Interviewer: The target is antibiotic biosynthesis monooxygenase from Actinomycetes, possibly a single domain of it: MEFVVIAQYRAREGEAERVAEALAEMVAPTRAEQGNLDYQVFRDPKDPSLFVLFERYADADAFDAHRATPHFGAWLAGVVLPALDDRIRLDLVPLGAYQP

The starting binder is: MKYPTEEEVKELMKALENGDYEKAEKIIEYFANKMRESPRAHPKFIEEKFGKSPAFQEFLKTL

Here is the predicted structure of the unmutated complex.
């Protein structure tokens, strides 16, 4: 069952470009993961400190595998997350897949 | 530019092994700031020192 992650990251003052560069480093290696179906990073055009990630994985285990990758540890855990004022993460499944 | 010392690396490992993830995040932030002038060296350092650590992998699962 597809596993969807939507994340909102707000960079601390002075950190926005560092976060942007680290998120850019995440894109190609994440898309190369066997279980990744999509990985897109967006930036608010009126607030350069605000980023939104849209991620799709084959299943929840594929998202677990994503968090175990070298690029996740080095760039997301090492650079992005320590530079944030706030973050929100929604773990989602497609509405049609949720049928009992 | 200075890399984290061996004692500073041990502090992060201890925090991770103890499950003190608030402290681990603060130490990682400190490493990032210490290596700020070499932004590509910091992620490489994290991967080299901690990437295969089971305690670090458990921490990543919370993120």
């Amino acid at each position: 069952m597809e596993f969807v992650v939507i994340a909102q990251y707000r960079a601390r003052e002075g950190e926005a470009e560092r976060v942007a560069e680290a998120l850019a480093e995440m894109v190609a290696p994440t898309r190369a993961e066997q279980g990744n179906l999509d990985y897109q990073v967006f930036r608010d055009p009126k607030d350069p400190s605000l980023f939104v990630l849209f991620e799709r994985y084959a299943d929840a285990d594929a998202f677990d595998a994503h968090r175990a990758t070298p690029h996740f540890g080095a760039w997301l855990a090492g650079v992005v997350l320590p530079a944030l004022d706030d973050r929100i993460r929604l773990d989602l499944v497609p509405l049609g897949a949720y049928q009992p | 530019m200075k890399y984290p010392t061996e004692e500073e690396v041990k502090e992060l490992m201890k925090a991770l092994e103890n499950g003190d993830y608030e402290k681990a995040e603060k130490i990682i932030e400190y490493f990032a700031n210490k290596m700020r002038e070499s932004p590509r060296a910091h992620p490489k350092f994290i991967e080299e020192k901690f990437g295969k650590s089971p305690a670090f992998q458990e921490f990543l699962k919370t993120l």

All structures and binding effects discussed here are computed, not measured.

The first round mutates the binder's leucine 60 to valine and leucine 63 to phenylalanine. What happens?

Designer: The result is a poorer predicted binder. In the template, meaning the best design so far, Leu60 in helix 4 rests on target Phe72 and Gly73, while the terminal Leu63 nestles against target Phe72, Ala77 and Leu81. The variant has no reliable pose, so its contacts are unknown. Valine may be too short, or phenylalanine too bulky.

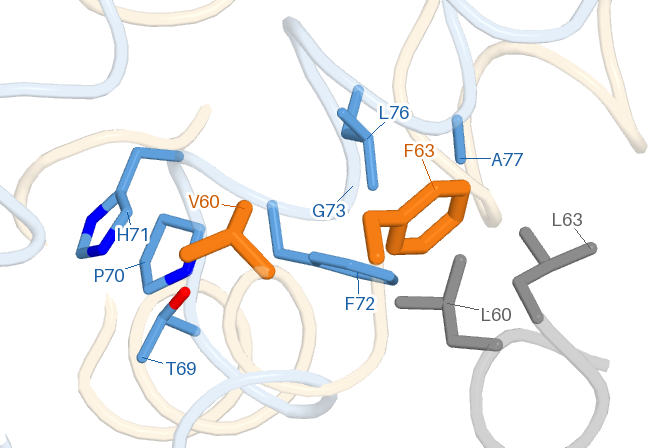
Leucine 60 to valine and leucine 63 to phenylalanine are overlaid on the template's pose, old side chains gray and new orange, with target residues including Phe72 and Ala77 in blue. Here and below, any dashes link polar atoms that lie close in one sampled model; a bond that most other predictions lack is treated as absent in the text.

Interviewer: What about arginine 40 to asparagine, proline 43 to leucine and glutamine 57 to isoleucine?

Designer: That gives a much poorer predicted binder. In helix 3, Arg40 forms a salt bridge with target Glu25, and Pro43 fits against target Ala74, Trp75 and Val79. Gln57 only grazes target Ala68. The variant cannot be placed with confidence, but lost charge pairing or crowding at position 43 could be responsible.

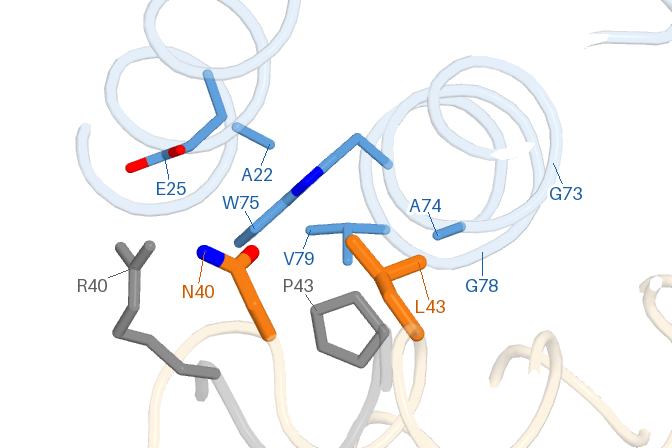
Arginine 40 to asparagine and proline 43 to leucine are overlaid near target Glu25, Trp75 and Val79.

Interviewer: And isoleucine 46 to serine with lysine 61 to aspartate?

Designer: Also a far poorer predicted binder, with no dependable pose. Ile46 lightly touches target Gly73 and Ala74, and Lys61 hydrogen-bonds through its backbone to target Arg67. Aspartate could keep that bond in principle, so these contacts leave the large drop unexplained.

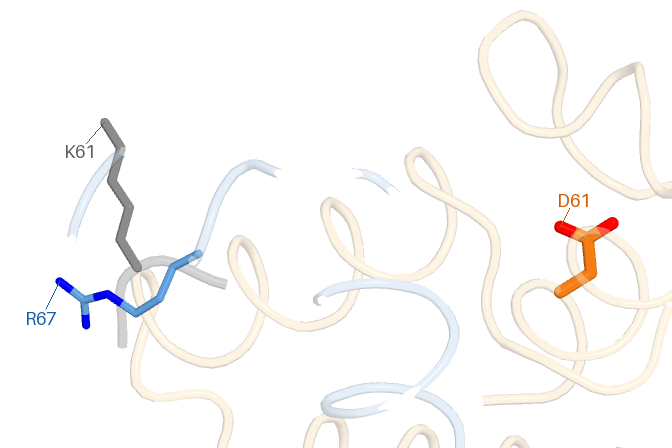
Lysine 61 to aspartate is overlaid beside target Arg67.

Interviewer: How do arginine 36 to lysine and proline 39 to asparagine fare?

Designer: They make a poorer predicted binder. The binder's loop residue Arg36 pairs with target Glu15, though it lies near the like-charged target Arg18. Pro39 in helix 3 brushes target Trp75. Lysine keeps the charge and the new arrangement is uncertain, so the cause is unclear.

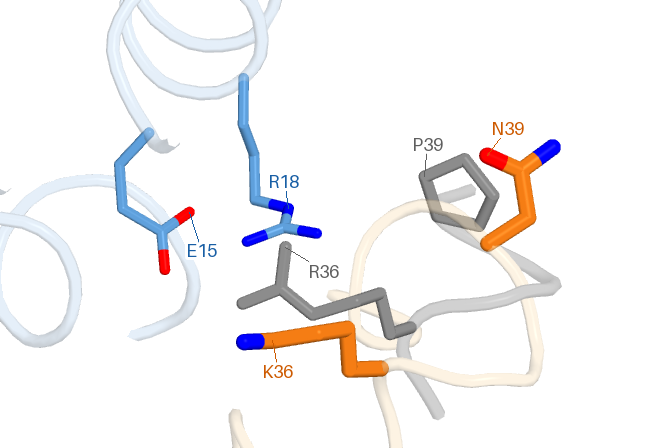
Arginine 36 to lysine and proline 39 to asparagine appear with target Glu15 and Arg18.

Interviewer: Next come glutamate 29 to glutamine, arginine 36 to histidine and leucine 60 to glutamine.

Designer: This variant is a poorer predicted binder, and its placement is unresolved. Glu29 in helix 2 forms a salt bridge with target Arg12, as Arg36 does with target Glu15. Largely neutral replacements would weaken both pairings, and glutamine at 60 would bring a polar group to target Phe72. Any of these could contribute.

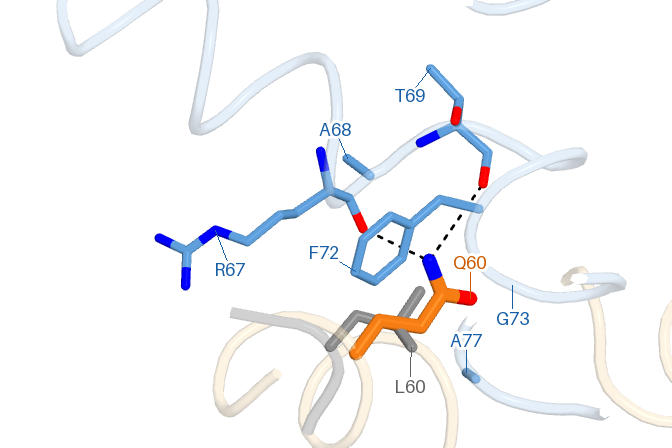
Leucine 60 to glutamine is shown with target Phe72, Gly73 and Ala77.

Interviewer: What do glutamine 57 to glutamate and threonine 62 to glutamine do?

Designer: They produce a much poorer predicted binder. Both sit in helix 4, where Gln57 skims target Ala68 and Thr62 skims target Arg67. Such faint contacts do not explain the loss, and there is no trustworthy new pose to consult.

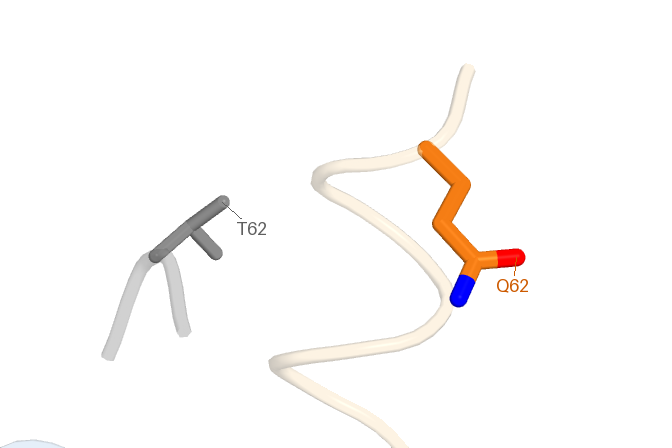
Threonine 62 to glutamine is overlaid on the template's pose, with no target residue near enough to draw.

Interviewer: And arginine 36 to lysine, glutamate 47 to phenylalanine and threonine 62 to serine?

Designer: A poorer predicted binder results, again without a clear pose. Glu47 in helix 3 leans on target Pro70, where a phenyl ring might fit badly. That cannot be separated from the milder mutations facing target Glu15 and Arg67.

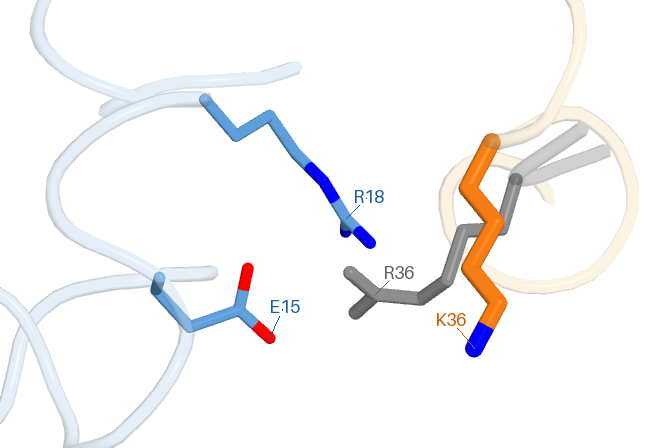
Arginine 36 to lysine is shown beside target Glu15 and Arg18.

Interviewer: What follows from glutamate 29 to tryptophan and isoleucine 46 to tyrosine?

Designer: The design becomes a far poorer predicted binder. Glu29 lies against target Pro82 besides pairing with target Arg12, and tryptophan cannot supply that charge. Tyrosine might also crowd target Gly73 and Ala74. Both ideas are inferences, since the variant has no settled position.

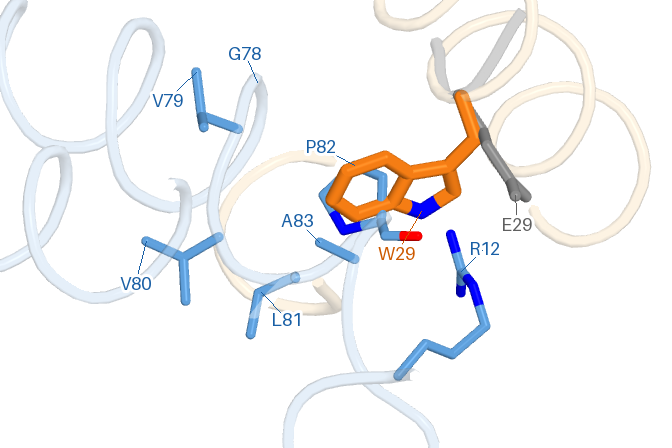
Glutamate 29 to tryptophan is overlaid near target Arg12 and Pro82.

Interviewer: How about proline 43 to alanine with glutamate 47 to proline?

Designer: That pair makes a much poorer predicted binder, with no reliable placement. The original residues meet target Ala74, Trp75, Val79 and Pro70. Proline lacks a backbone amide hydrogen and may distort helix 3 at position 47, but this round cannot assign blame to either mutation.

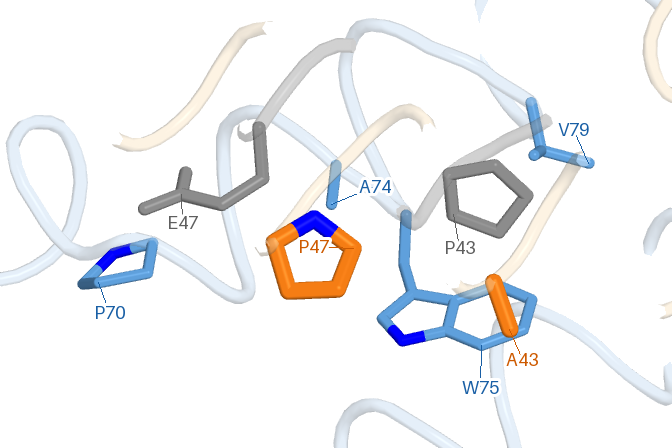
Proline 43 to alanine and glutamate 47 to proline are overlaid near target Pro70, Ala74 and Trp75.

Interviewer: Then leucine 60 to isoleucine, lysine 61 to methionine and leucine 63 to aspartate?

Designer: It is a far poorer predicted binder. In the template, this stretch covers target Phe72 and makes backbone hydrogen bonds to target Arg67, Arg87 and Arg89. The new contacts are uncertain, but burying aspartate against the nonpolar target Phe72, Ala77 and Leu81 would probably be costly.

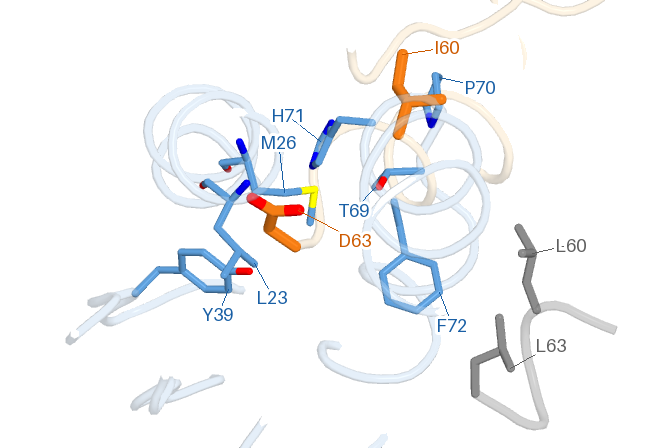
Leucine 60 to isoleucine and leucine 63 to aspartate are overlaid with target Leu23, Met26, Tyr39 and Phe72.

Interviewer: What about alanine 32 to glutamine and lysine 61 to glutamate?

Designer: Another much poorer predicted binder, so the starting design remains the template. Ala32 in helix 2 and Lys61 use their backbones to bond to target Arg18 and Arg67, respectively. Without a credible new pose, added bulk at 32 and reversed charge at 61 are only possible causes.

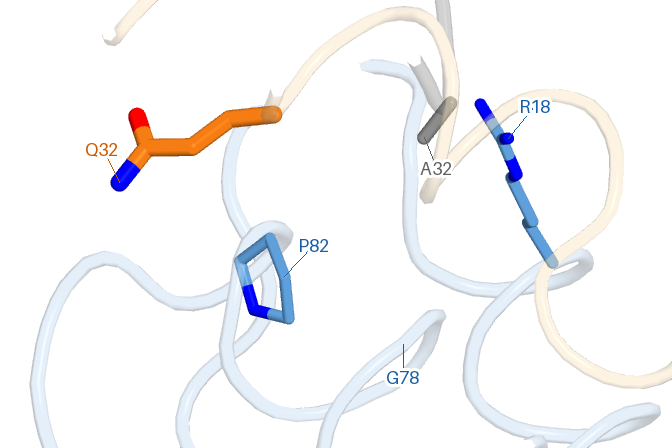
Alanine 32 to glutamine is overlaid near target Arg18, Gly78 and Pro82.

Interviewer: And arginine 36 to lysine with proline 39 to threonine?

Designer: This is a better predicted binder, and it becomes the template. Where Pro39 only brushed target Trp75, Thr39 sits against it and hydrogen-bonds to target Glu21. Lys36 loses the salt bridge to target Glu15 and just grazes target Arg18. The earlier round pairing Lys36 with Asn39 differs only at position 39, so threonine is preferred there, plausibly because it offers both a hydroxyl for bonding and a methyl for packing.

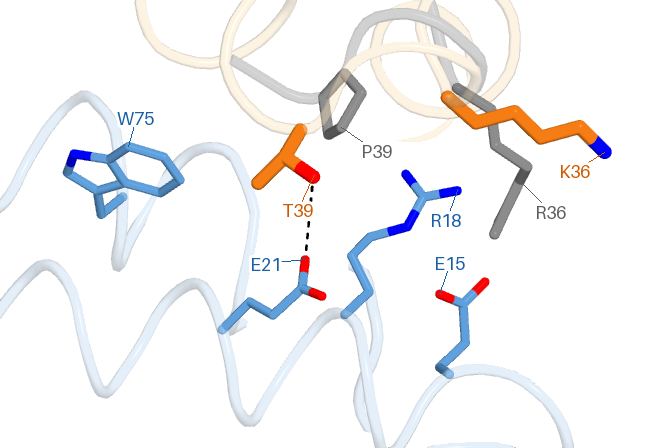
Arginine 36 to lysine and proline 39 to threonine appear with target Glu15, Arg18, Glu21 and Trp75.

Interviewer: On that template, what do isoleucine 46 to methionine and leucine 60 to lysine do?

Designer: They give a poorer predicted binder of uncertain pose, and are dropped. Ile46 has only light contact with the target, whereas Leu60 covers target Phe72 and Gly73. A charge may suit that nonpolar patch badly, though methionine could share the blame.

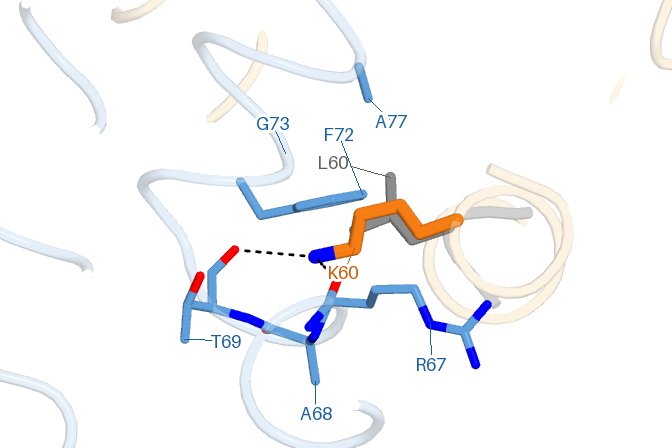
Leucine 60 to lysine is shown with target Arg67, Phe72 and Gly73.

Interviewer: Next are valine 9 to isoleucine and glutamate 47 to histidine.

Designer: Together they make a better predicted binder, and both are kept. Position 9 in helix 1 has no lasting contact with the target before or after. His47 rests on target Pro70, as glutamate did. Its ring might fit the proline better, or Ile9 might steady the binder's fold, but the contacts do not settle it.

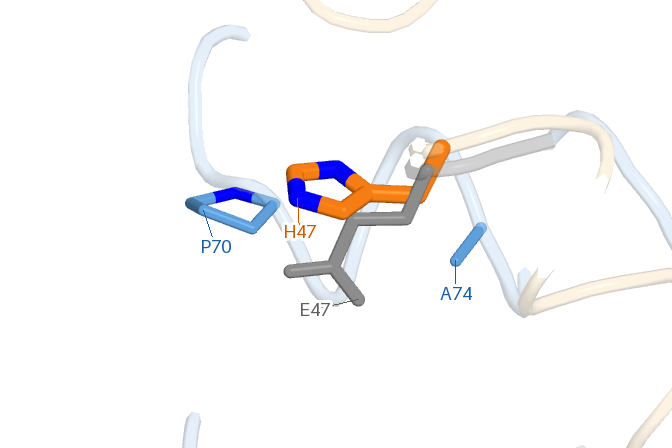
Glutamate 47 to histidine is shown beside target Pro70 and Ala74.

Interviewer: What about glutamate 37 to aspartate, histidine 42 to leucine and proline 43 to alanine?

Designer: The outcome is a far better predicted binder, and all three enter the template. His42 hydrogen-bonded to the backbone of target Gly78, whereas Leu42 makes nonpolar contact with target Val79. Ala43 keeps target Ala74 and Trp75 but gives up Val79. In the loop, Asp37 just reaches target Arg18, where Glu37 had no stable contact.

Nearby, the binder's Met35 backbone and Thr39 gain hydrogen bonds to target Arg18, and Lys36 gains a salt bridge to target Glu15. That suggests the loop settles more snugly, though no single mutation can take the credit. Ala43 also appeared in the unfavorable round with Pro47, which shows why one combination cannot rule out a residue.

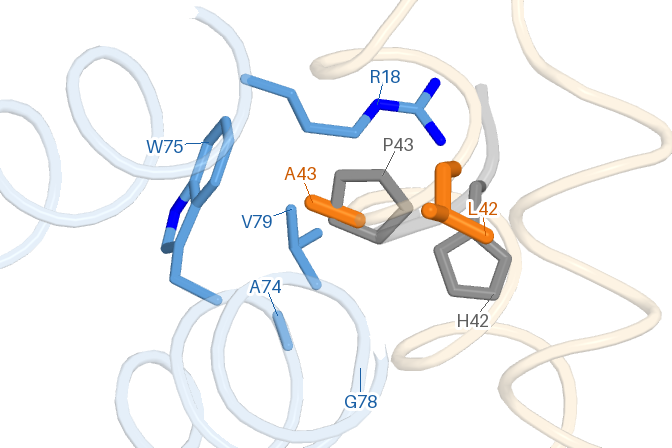
Histidine 42 to leucine and proline 43 to alanine appear with target Ala74, Trp75, Gly78 and Val79.

Interviewer: And the binder's glutamate 25 to glutamine, with histidine 47 to glutamate?

Designer: That is a much poorer predicted binder, so neither is kept. The binder's Glu25 in helix 2 has no persistent target contact, while His47 lies on target Pro70. The variant cannot be reliably positioned. The result fits a preference for histidine at 47, but earlier templates dock with glutamate there, and the mutation at 25 may matter too.

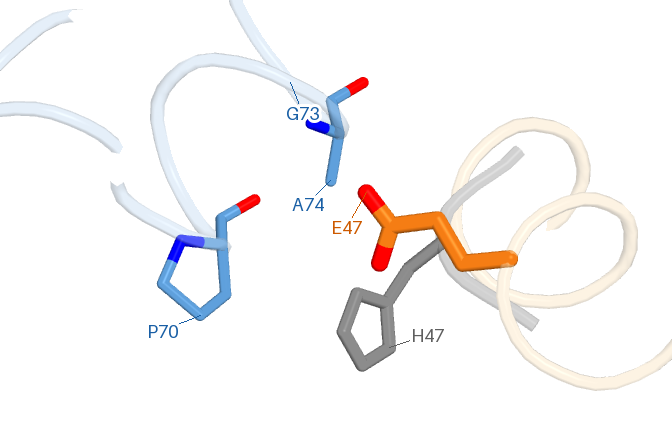
Histidine 47 to glutamate is overlaid near target Pro70, Gly73 and Ala74.

Interviewer: Which design is best overall?

Designer: The one carrying Ile9, Lys36, Asp37, Thr39, Leu42, Ala43 and His47. It is a far better predicted binder than the start, with a confidently modelled interface.

Its sequence is: MKYPTEEEIKELMKALENGDYEKAEKIIEYFANKMKDSTRALAKFIHEKFGKSPAFQEFLKTL

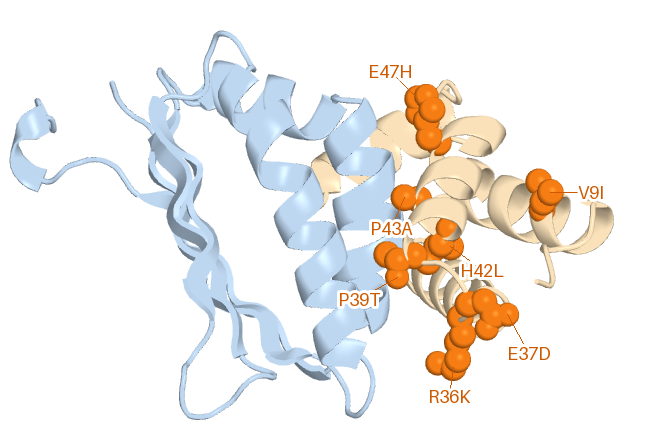
The whole final complex shows the target in pale blue and the binder in pale orange, with side chains that differ from the start as orange spheres.

Interviewer: So what does this target want from a binder?

Designer: The predictions favor nonpolar contact along the target's helical surface from Pro70 to Pro82. The binder's Leu42 and small Ala43 cover target Val79, Ala74 and Trp75, while Ile28 and Ile46 meet target Gly78. Phe56, Leu60 and Leu63 cover the patch around target Phe72 and Gly73, and histidine appears to suit position 47, facing target Pro70.

Around that surface they favor complementary charges: binder Glu29 with target Arg12, binder Lys36 with target Glu15, and binder Arg40 with target Glu25. A compact hydrogen-bonding threonine at 39 links target Arg18 and Glu21, and the binder's backbone at 32, 35, 61 and 63 engages target arginines.

They disfavor variants that replace Leu60 or Leu63, remove those paired charges, put an acidic residue at 61, or place proline at 47. Each of those mutations comes with others, so they are cautions rather than isolated effects.